The target is pyridoxal phosphate homeostasis protein, from bacteria: MPSDYVDNYRKVLERIAIACQKSGRRPDEITIIGVTKGHSTEVLSKARALGLTDLGENRVQEANNKYKLKNDFFADNPLRLHMIGHLQSNKVKQAVQLFDTIDSIDSIETARLVNSRSRELGKTIRCLIQVNTSGEVQKSGVSPESTVDFVGQLLGLENINFCGLMTIGRLDGTESHIRACFSRLRELSTEVSKQLKIQTFDVLSMGMSDDFDIAIEEGATEVRLGTAIWGPREQ
The binder is a nanobody, and it starts as: QVQLQESGGGLVQPGGSLRLSCAASGFSFGRNPMRWYRQAPGEEREFVAFIRNRNFDINYADSVKGRFTISRDNGKNTLYLQMNSLKPEDTAVYFCVAQLITPGQSWGQGTQVTVSS

Computed backbone of the complex, before any changes:
Amino acid sequence: MPSDYVDNYRKVLERIAIACQKSGRRPDEITIIGVTKGHSTEVLSKARALGLTDLGENRVQEANNKYKLKNDFFADNPLRLHMIGHLQSNKVKQAVQLFDTIDSIDSIETARLVNSRSRELGKTIRCLIQVNTSGEVQKSGVSPESTVDFVGQLLGLENINFCGLMTIGRLDGTESHIRACFSRLRELSTEVSKQLKIQTFDVLSMGMSDDFDIAIEEGATEVRLGTAIWGPREQ
Amino acid sequence: QVQLQESGGGLVQPGGSLRLSCAASGFSFGRNPMRWYRQAPGEEREFVAFIRNRNFDINYADSVKGRFTISRDNGKNTLYLQMNSLKPEDTAVYFCVAQLITPGQSWGQGTQVTVSS
């Protein structure tokens, strides 16, 4: 009981190692983003104990409440805090103050606000473009077909470093369908990098608790793990 | 097997400069964060500087801000620490550290920096 998250994390590392072996990759190519939504501030001490360098949150206000003392707690092991949920335009000012990276950009308007608020702070913020690879029209993310043009419209934004793509993919498909979503994101990343001549557009944020092994096999560089590390949130 | 080899330490007068290097092998250097730590005799290891996989995500201990510069050359798998305006309290063994998801933290053997008049 006291080390449930430690045992869970060990199992995650085992699954990463297996997926990497199957795909000719090394485990050290993978960044684990510990997803902390719905967990108390106790999760921060657990994250530090595991040596996690990346944490993610879906909502700006929850993250603001939880992470207001992060600099004190992580002074000697700096944390990269990811905004992985949909970012509403009225929350952008708070988000650029709190987060080190916004992984969910899917609107030109939001990207321009992020750029202007980051400029006001004298900072450059990392961003990923969220792509809807699921084929479900109502889901967040730019369409695969418009992704190259979307990124191209944003290249002039001087206070954002666009490093790659993010997708959720399909949560309810066969393994083959899930894999197709992730391979599509990889192909799009290559297409964007080639067409727009971007040398450092290699982040692929894809894979969550139930499918990160498939995502790794398809080229994920960042996986977003909540339940797989922390367990269910029923307390 | 992760290997980290520091070099460039030595004896220097207060106000002087040194540049430390750390040659890295056995892991995906360009994908992983790197750190410098230091340890003075009888003291616990102290964080000095952090760099993620690119040169825009850098952090320093307050005691070295403005004097030290961390950098990396991913083409040469080498981490650097440029130390300027050195003070006697900077005297320590300096360690290069890699943080990997497995096996966790890997440490070099360190290089001695001595600042004395």

Every structure and every verdict on binding here comes from computation, and none of it has been tested at the bench.

Round one is S28V, in the nanobody's first binding loop, CDR1 (numbers simply count along each chain). It is a far poorer predicted binder, so the start remains the running best. S28 sits against the target's D28, a helix residue, and hydrogen-bonds to it through both its backbone and its side chain. With valine, the model settles on no reliable placement, so there are no new contacts to read. A plausible reason is polarity: valine puts a nonpolar side chain with no hydrogen-bonding group beside a charged aspartate.

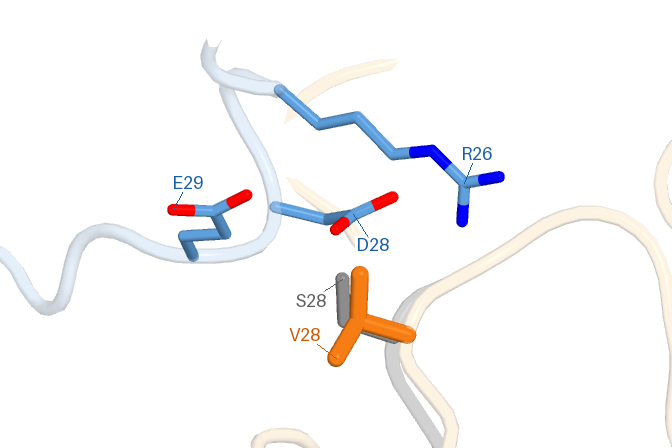
S28V modelled on the earlier design's pose, with the old side chain in gray, the new one in orange and the target's R26, D28 and E29 in blue. The close-ups each come from a single predicted structure, whose polar contacts are dashed; the discussion ignores those that don't recur across predictions.

Round two moves to CDR2 with R54K. Predicted affinity increases, and K54 is carried forward. That may surprise you, because R54 packs against the target's T200 and forms a salt bridge with its D202, while K54 keeps no lasting contact with the target. Another salt bridge, from the binder's D57 to the target's R80, also drops out. The positive charge at 54 is kept, but the contacts don't explain the gain.

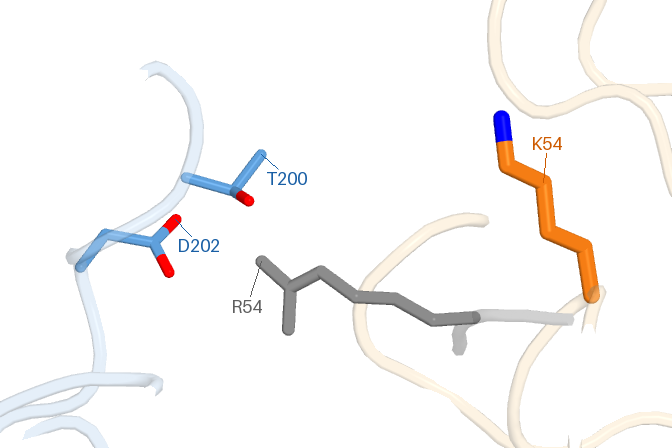
R54K, shown with the target's T200 and D202.

Round three is L100I, in CDR3, and it is expected to hurt badly. The running best stays put. L100 lies against the target's D28, and the isoleucine version gives no dependable pose. Leucine and isoleucine are equally nonpolar and the same size, differing only in where the side chain branches. So this position looks sensitive to shape, though the contacts can't tell us why.

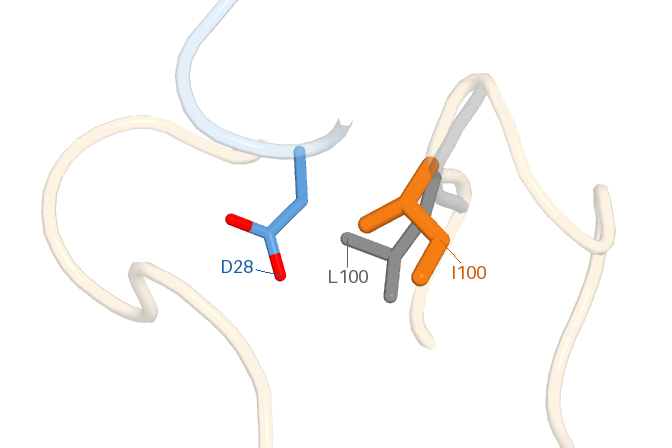
L100I, shown with the target's D28.

Round four pairs F50Y in CDR2 with T102L in CDR3. Together they make a better predicted binder, and both are kept. Y50 still packs on the target's P78, as F50 did. At 102, threonine only grazes the target's L13 and P27, whereas leucine packs firmly on both, which fits a larger, nonpolar side chain meeting a nonpolar patch. Around them, Y37 now packs on the target's D76, N53 hydrogen-bonds to R80, and the D57 to R80 salt bridge returns. R52 loses a hydrogen bond to the backbone of P78. The two mutations arrive together, so neither can claim the gain.

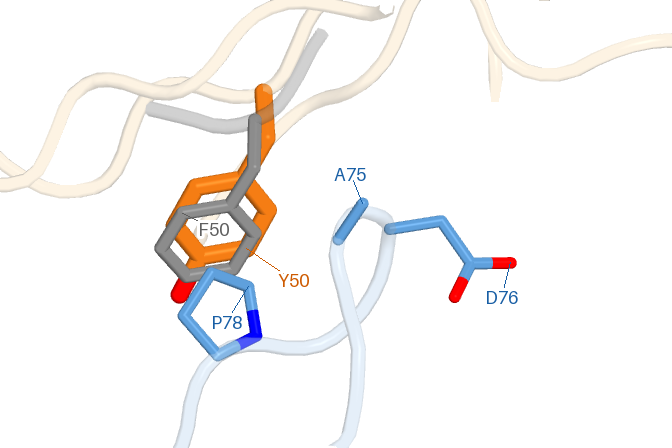
F50Y, shown with the target's A75, D76 and P78.

Round five tries R35K plus L102F, and computed binding goes down. Both are dropped. R35, in CDR1, hydrogen-bonds to the target's N77 and to the backbone of D76; K35 keeps only the D76 bond. F102 holds on to L13 and P27 and adds A17, so the larger ring gains contact without rescuing the pair. The lost N77 bond may contribute, but the round doesn't separate the two mutations.

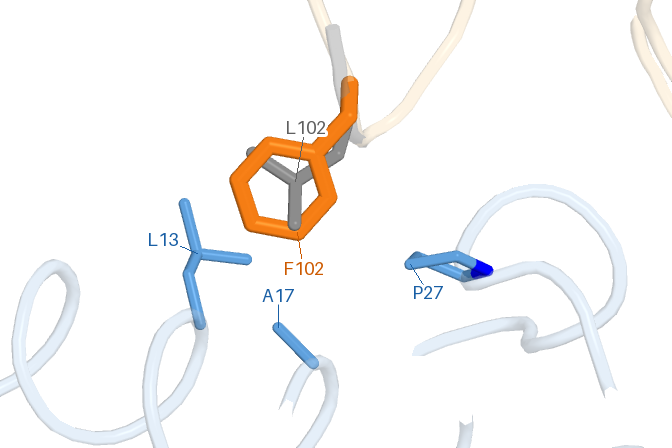
L102F, shown with the target's L13, A17 and P27.

In round six, both mutations are in CDR2: Y50D plus D57E. The result is a better predicted binder and a new running best. D50 still packs on the target's P78, despite swapping an aromatic ring for a small acid. E57 keeps the salt bridge with R80, as expected when one acid replaces another. Nearby, R35 now packs on N77 and hydrogen-bonds to the backbone of P78 instead of D76, while Y37 trades its side-chain contacts with D76 for a hydrogen bond to that residue's backbone. The new R35 contacts may help, but credit can't be split between the mutations.

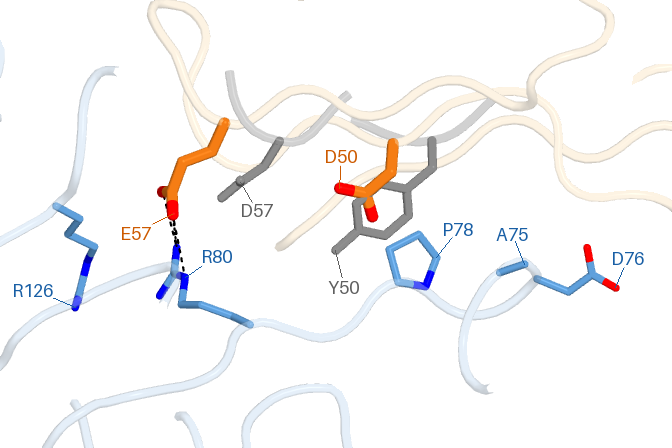
Y50D and D57E, shown with the target's A75, D76, P78, R80 and R126.

Round seven goes back to an aromatic at 50, with D50F plus I101L. Predicted affinity falls sharply, and the running best stands. F50 packs on the target's P78 just as D50 does. L101, in CDR3, keeps L13, I16, I30 and I32 but loses P27. Elsewhere, R35 gives up its packing on N77 and its bond to the backbone of P78, and Y37 loses its bond to the backbone of D76. N59 gains one to the backbone of A75. Those polar losses fit the drop, though we can't say which mutation causes them.

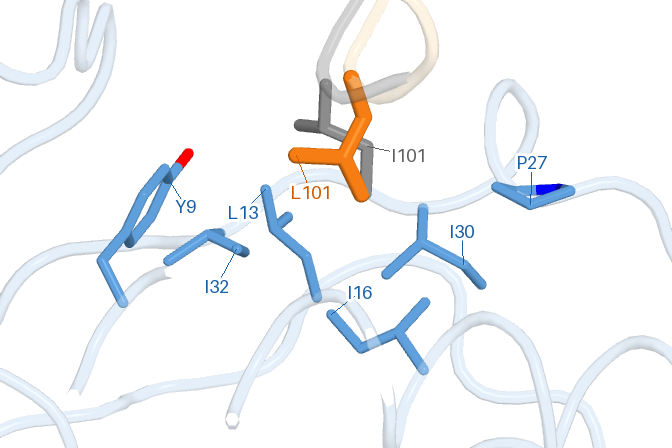
I101L, shown with the target's Y9, L13, I16, P27, I30 and I32.

Round eight is F27R in CDR1, a far poorer predicted binder, and it goes no further. F27 packs on the target's D28. R27 does form a salt bridge with D28, but it also lies against the target's R26, and two positive charges side by side are a likely penalty. S28 loses both of its hydrogen bonds to D28, and N32 loses its bond to the D28 backbone. A few new contacts, such as P33 and Q99 packing on T53, don't make up for it.

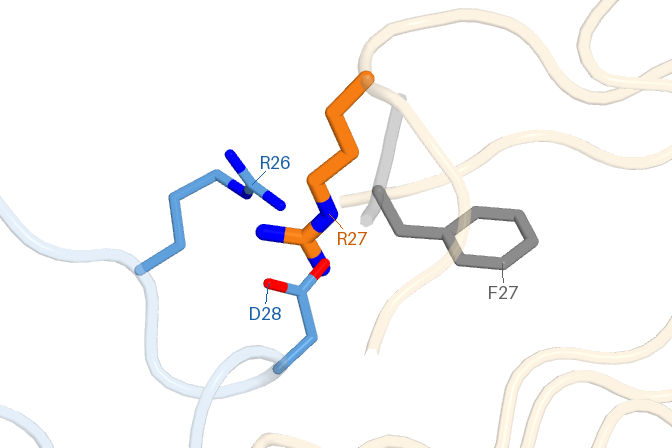
F27R, shown with the target's R26 and D28.

Round nine combines G26T with I101L, and computed binding drops a long way. Neither is kept. G26 makes a backbone hydrogen bond to the target's R26, and T26 has no stable contact. L101 this time keeps P27 but loses I16. S28 again lets go of D28, and R31 leaves E29. Adding a side chain where glycine has none may disturb this part of the loop, but I101L is here too, so the cause stays open.

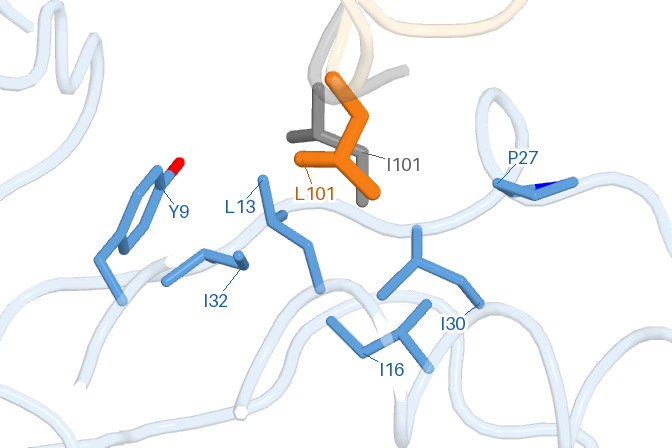
I101L in the second pairing, shown with the target's Y9, L13, I16, P27, I30 and I32.

Round ten is R52Q in CDR2, alone, and it is expected to hurt a great deal. Arginine stays. R52 forms a salt bridge with the target's D54, hydrogen-bonds to the backbone of T53 and packs on R80, even with that like charge close by. Glutamine leaves the model without a trustworthy pose. It is polar but uncharged, so it can't replace the salt bridge, and that is the likeliest reason.

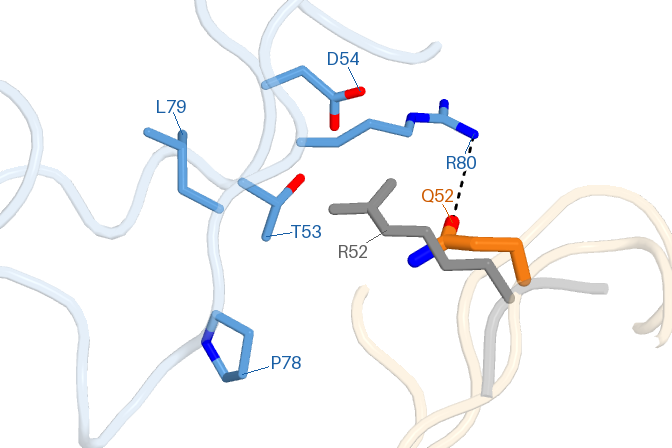
R52Q, shown with the target's T53, D54, P78, L79 and R80.

Round eleven pairs R31K with L100R, a poorer predicted binder, so we return to the running best. R31 packs on the target's E29 and forms a salt bridge with D202; K31 keeps only the packing. R100 is busier than L100, hydrogen-bonding to T31 and to the backbone of I30. Yet N32 loses the backbone of D28, and both D50 and N59 come away from P78. The new bonds may come at the expense of the old ones.

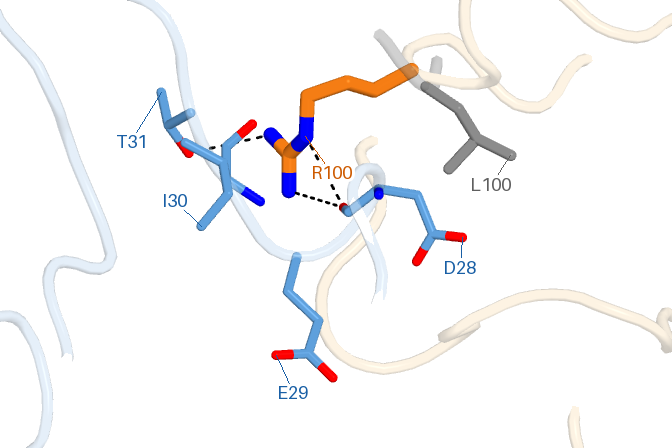
L100R, shown with the target's D28, E29, I30 and T31.

Round twelve is F27Y plus R31P, and predicted affinity barely moves, so the running best is unchanged. Y27 packs on the target's D28 as phenylalanine did. P31 still touches E29 but can't form the salt bridge with D202. S28 loses its bonds to D28, while N32 moves from the backbone of D28 to T31 and the backbone of I30. These gains and losses may roughly cancel.

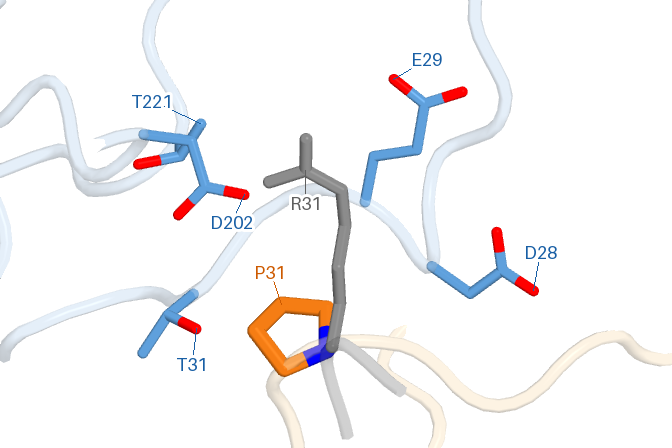
R31P, shown with the target's D28, E29, T31, D202 and T221.

Round thirteen, G26Y plus R35I, is a far poorer predicted binder, and both are discarded. Y26 loses the backbone bond to the target's R26 and finds no lasting contact. I35 packs on P78, but an uncharged, nonpolar side chain can't make the hydrogen bonds R35 makes to N77 and the P78 backbone. That probably costs something; how much belongs to Y26 is unknown.

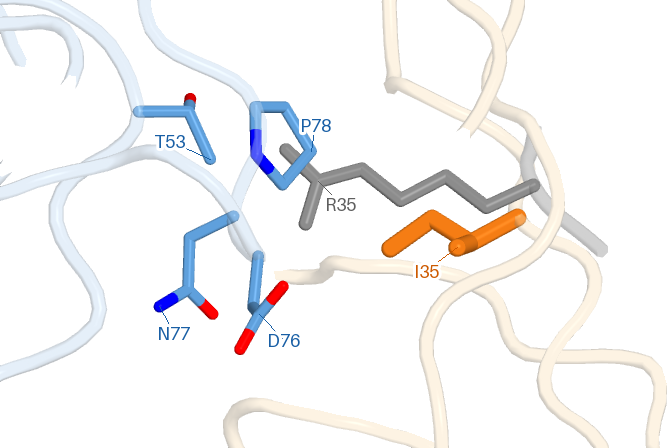
R35I, shown with the target's T53, D76, N77 and P78.

Round fourteen tests F27Y by itself. Computed binding is again about level, and the running best holds. Y27 packs on the target's D28, one aromatic standing in for another. S28 loses both bonds to D28 here too, with little predicted cost. So those bonds don't look essential on their own, and the loss of them can't fully account for S28V or F27R.

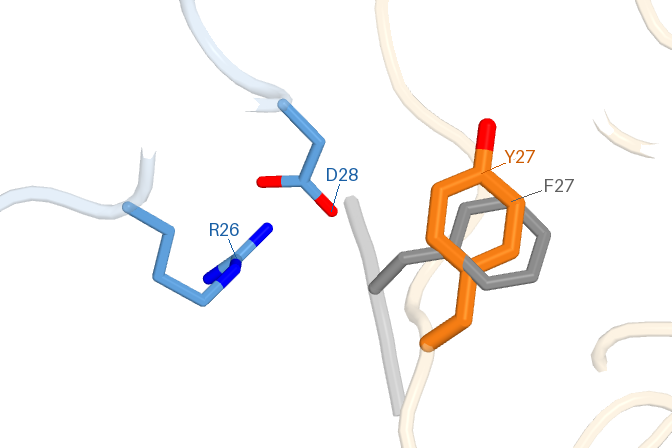
F27Y, shown with the target's R26 and D28.

Round fifteen joins R52Y and F56W, both in CDR2, and the pair is expected to hurt. Neither goes forward. Y52 keeps the bond to the backbone of T53 and the packing on R80, but without a positive charge it loses the salt bridge to D54. W56 still packs on the target's R126 and N161 and adds I125. The missing salt bridge is the likelier problem, in line with R52Q, though the pairing leaves doubt.

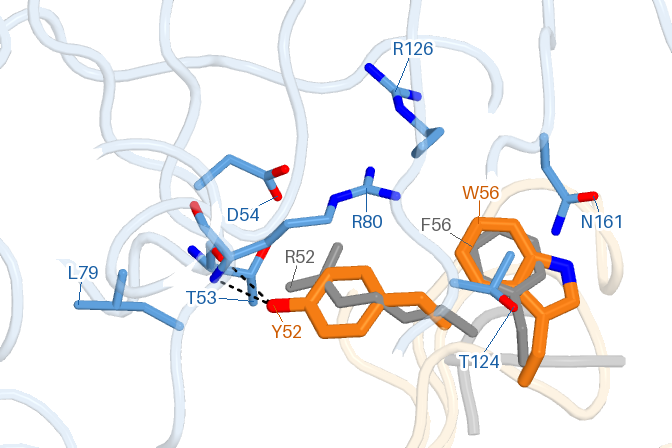
R52Y and F56W, shown with the target's T53, D54, L79, R80, T124, R126 and N161.

Round sixteen is R35N, alone, and predicted affinity decreases. R35 keeps its place. Asparagine is polar but shorter and uncharged, and it only brushes the target's P78, with the N77 contacts and the bond to the P78 backbone gone. R31 gains a bond to the backbone of E29, which doesn't compensate. Reach is the probable shortfall.

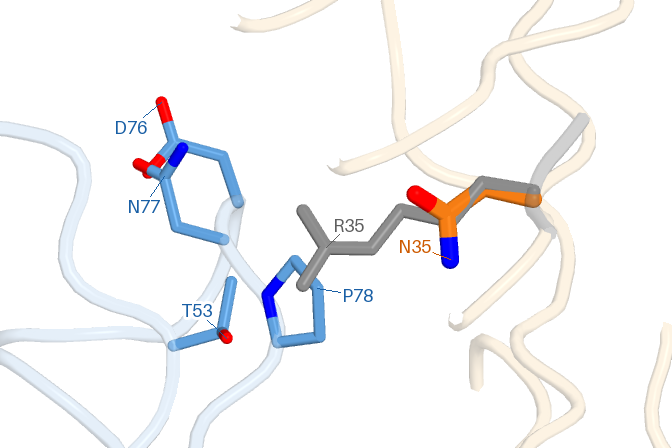
R35N, shown with the target's T53, D76, N77 and P78.

So the overall best is the design from round six, with F50D, R54K, D57E and T102L relative to the start, and it is a far better predicted binder than the start: QVQLQESGGGLVQPGGSLRLSCAASGFSFGRNPMRWYRQAPGEEREFVADIRNKNFEINYADSVKGRFTISRDNGKNTLYLQMNSLKPEDTAVYFCVAQLILPGQSWGQGTQVTVSS

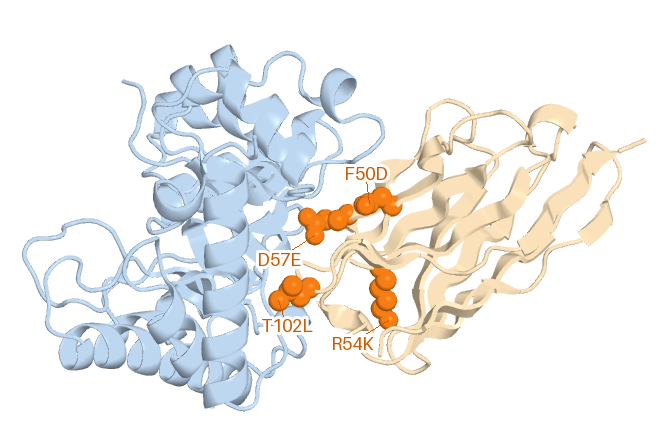
The whole final complex, with the target in pale blue, the binder in pale orange and the side chains that differ from the start as orange spheres.

What does this target want from a binder? The predictions favor arginine at two places. R52 reaches D54, T53 and R80, and neither glutamine nor tyrosine replaces it. R35 reaches N77 and P78; asparagine alone is poorer, and lysine and isoleucine both appear in losing pairs. Near R80, an acid at 57 suits the charge, and glutamate sits in the best design. At 50, aspartate is part of that design, while a return to phenylalanine comes in a pair that does badly.

Against the nonpolar patch around L13, I16, P27 and I32, keep I101 and L102. Leucine at 101 loses in both of its pairings, and phenylalanine at 102 loses in its one, though none of these is tested alone. Keep L100 as well, since even isoleucine is much poorer.

Beside D28, position 27 accepts phenylalanine or tyrosine, but avoid arginine so close to the target's R26. Keep S28 rather than valine, and be wary of replacing G26, whose two substitutions both sit in very poor pairs. Position 31 seems more forgiving: proline, alongside F27Y, costs little. Lysine at 54 is favored over arginine for reasons the contacts don't show, a reminder that counting contacts isn't enough to predict the outcome.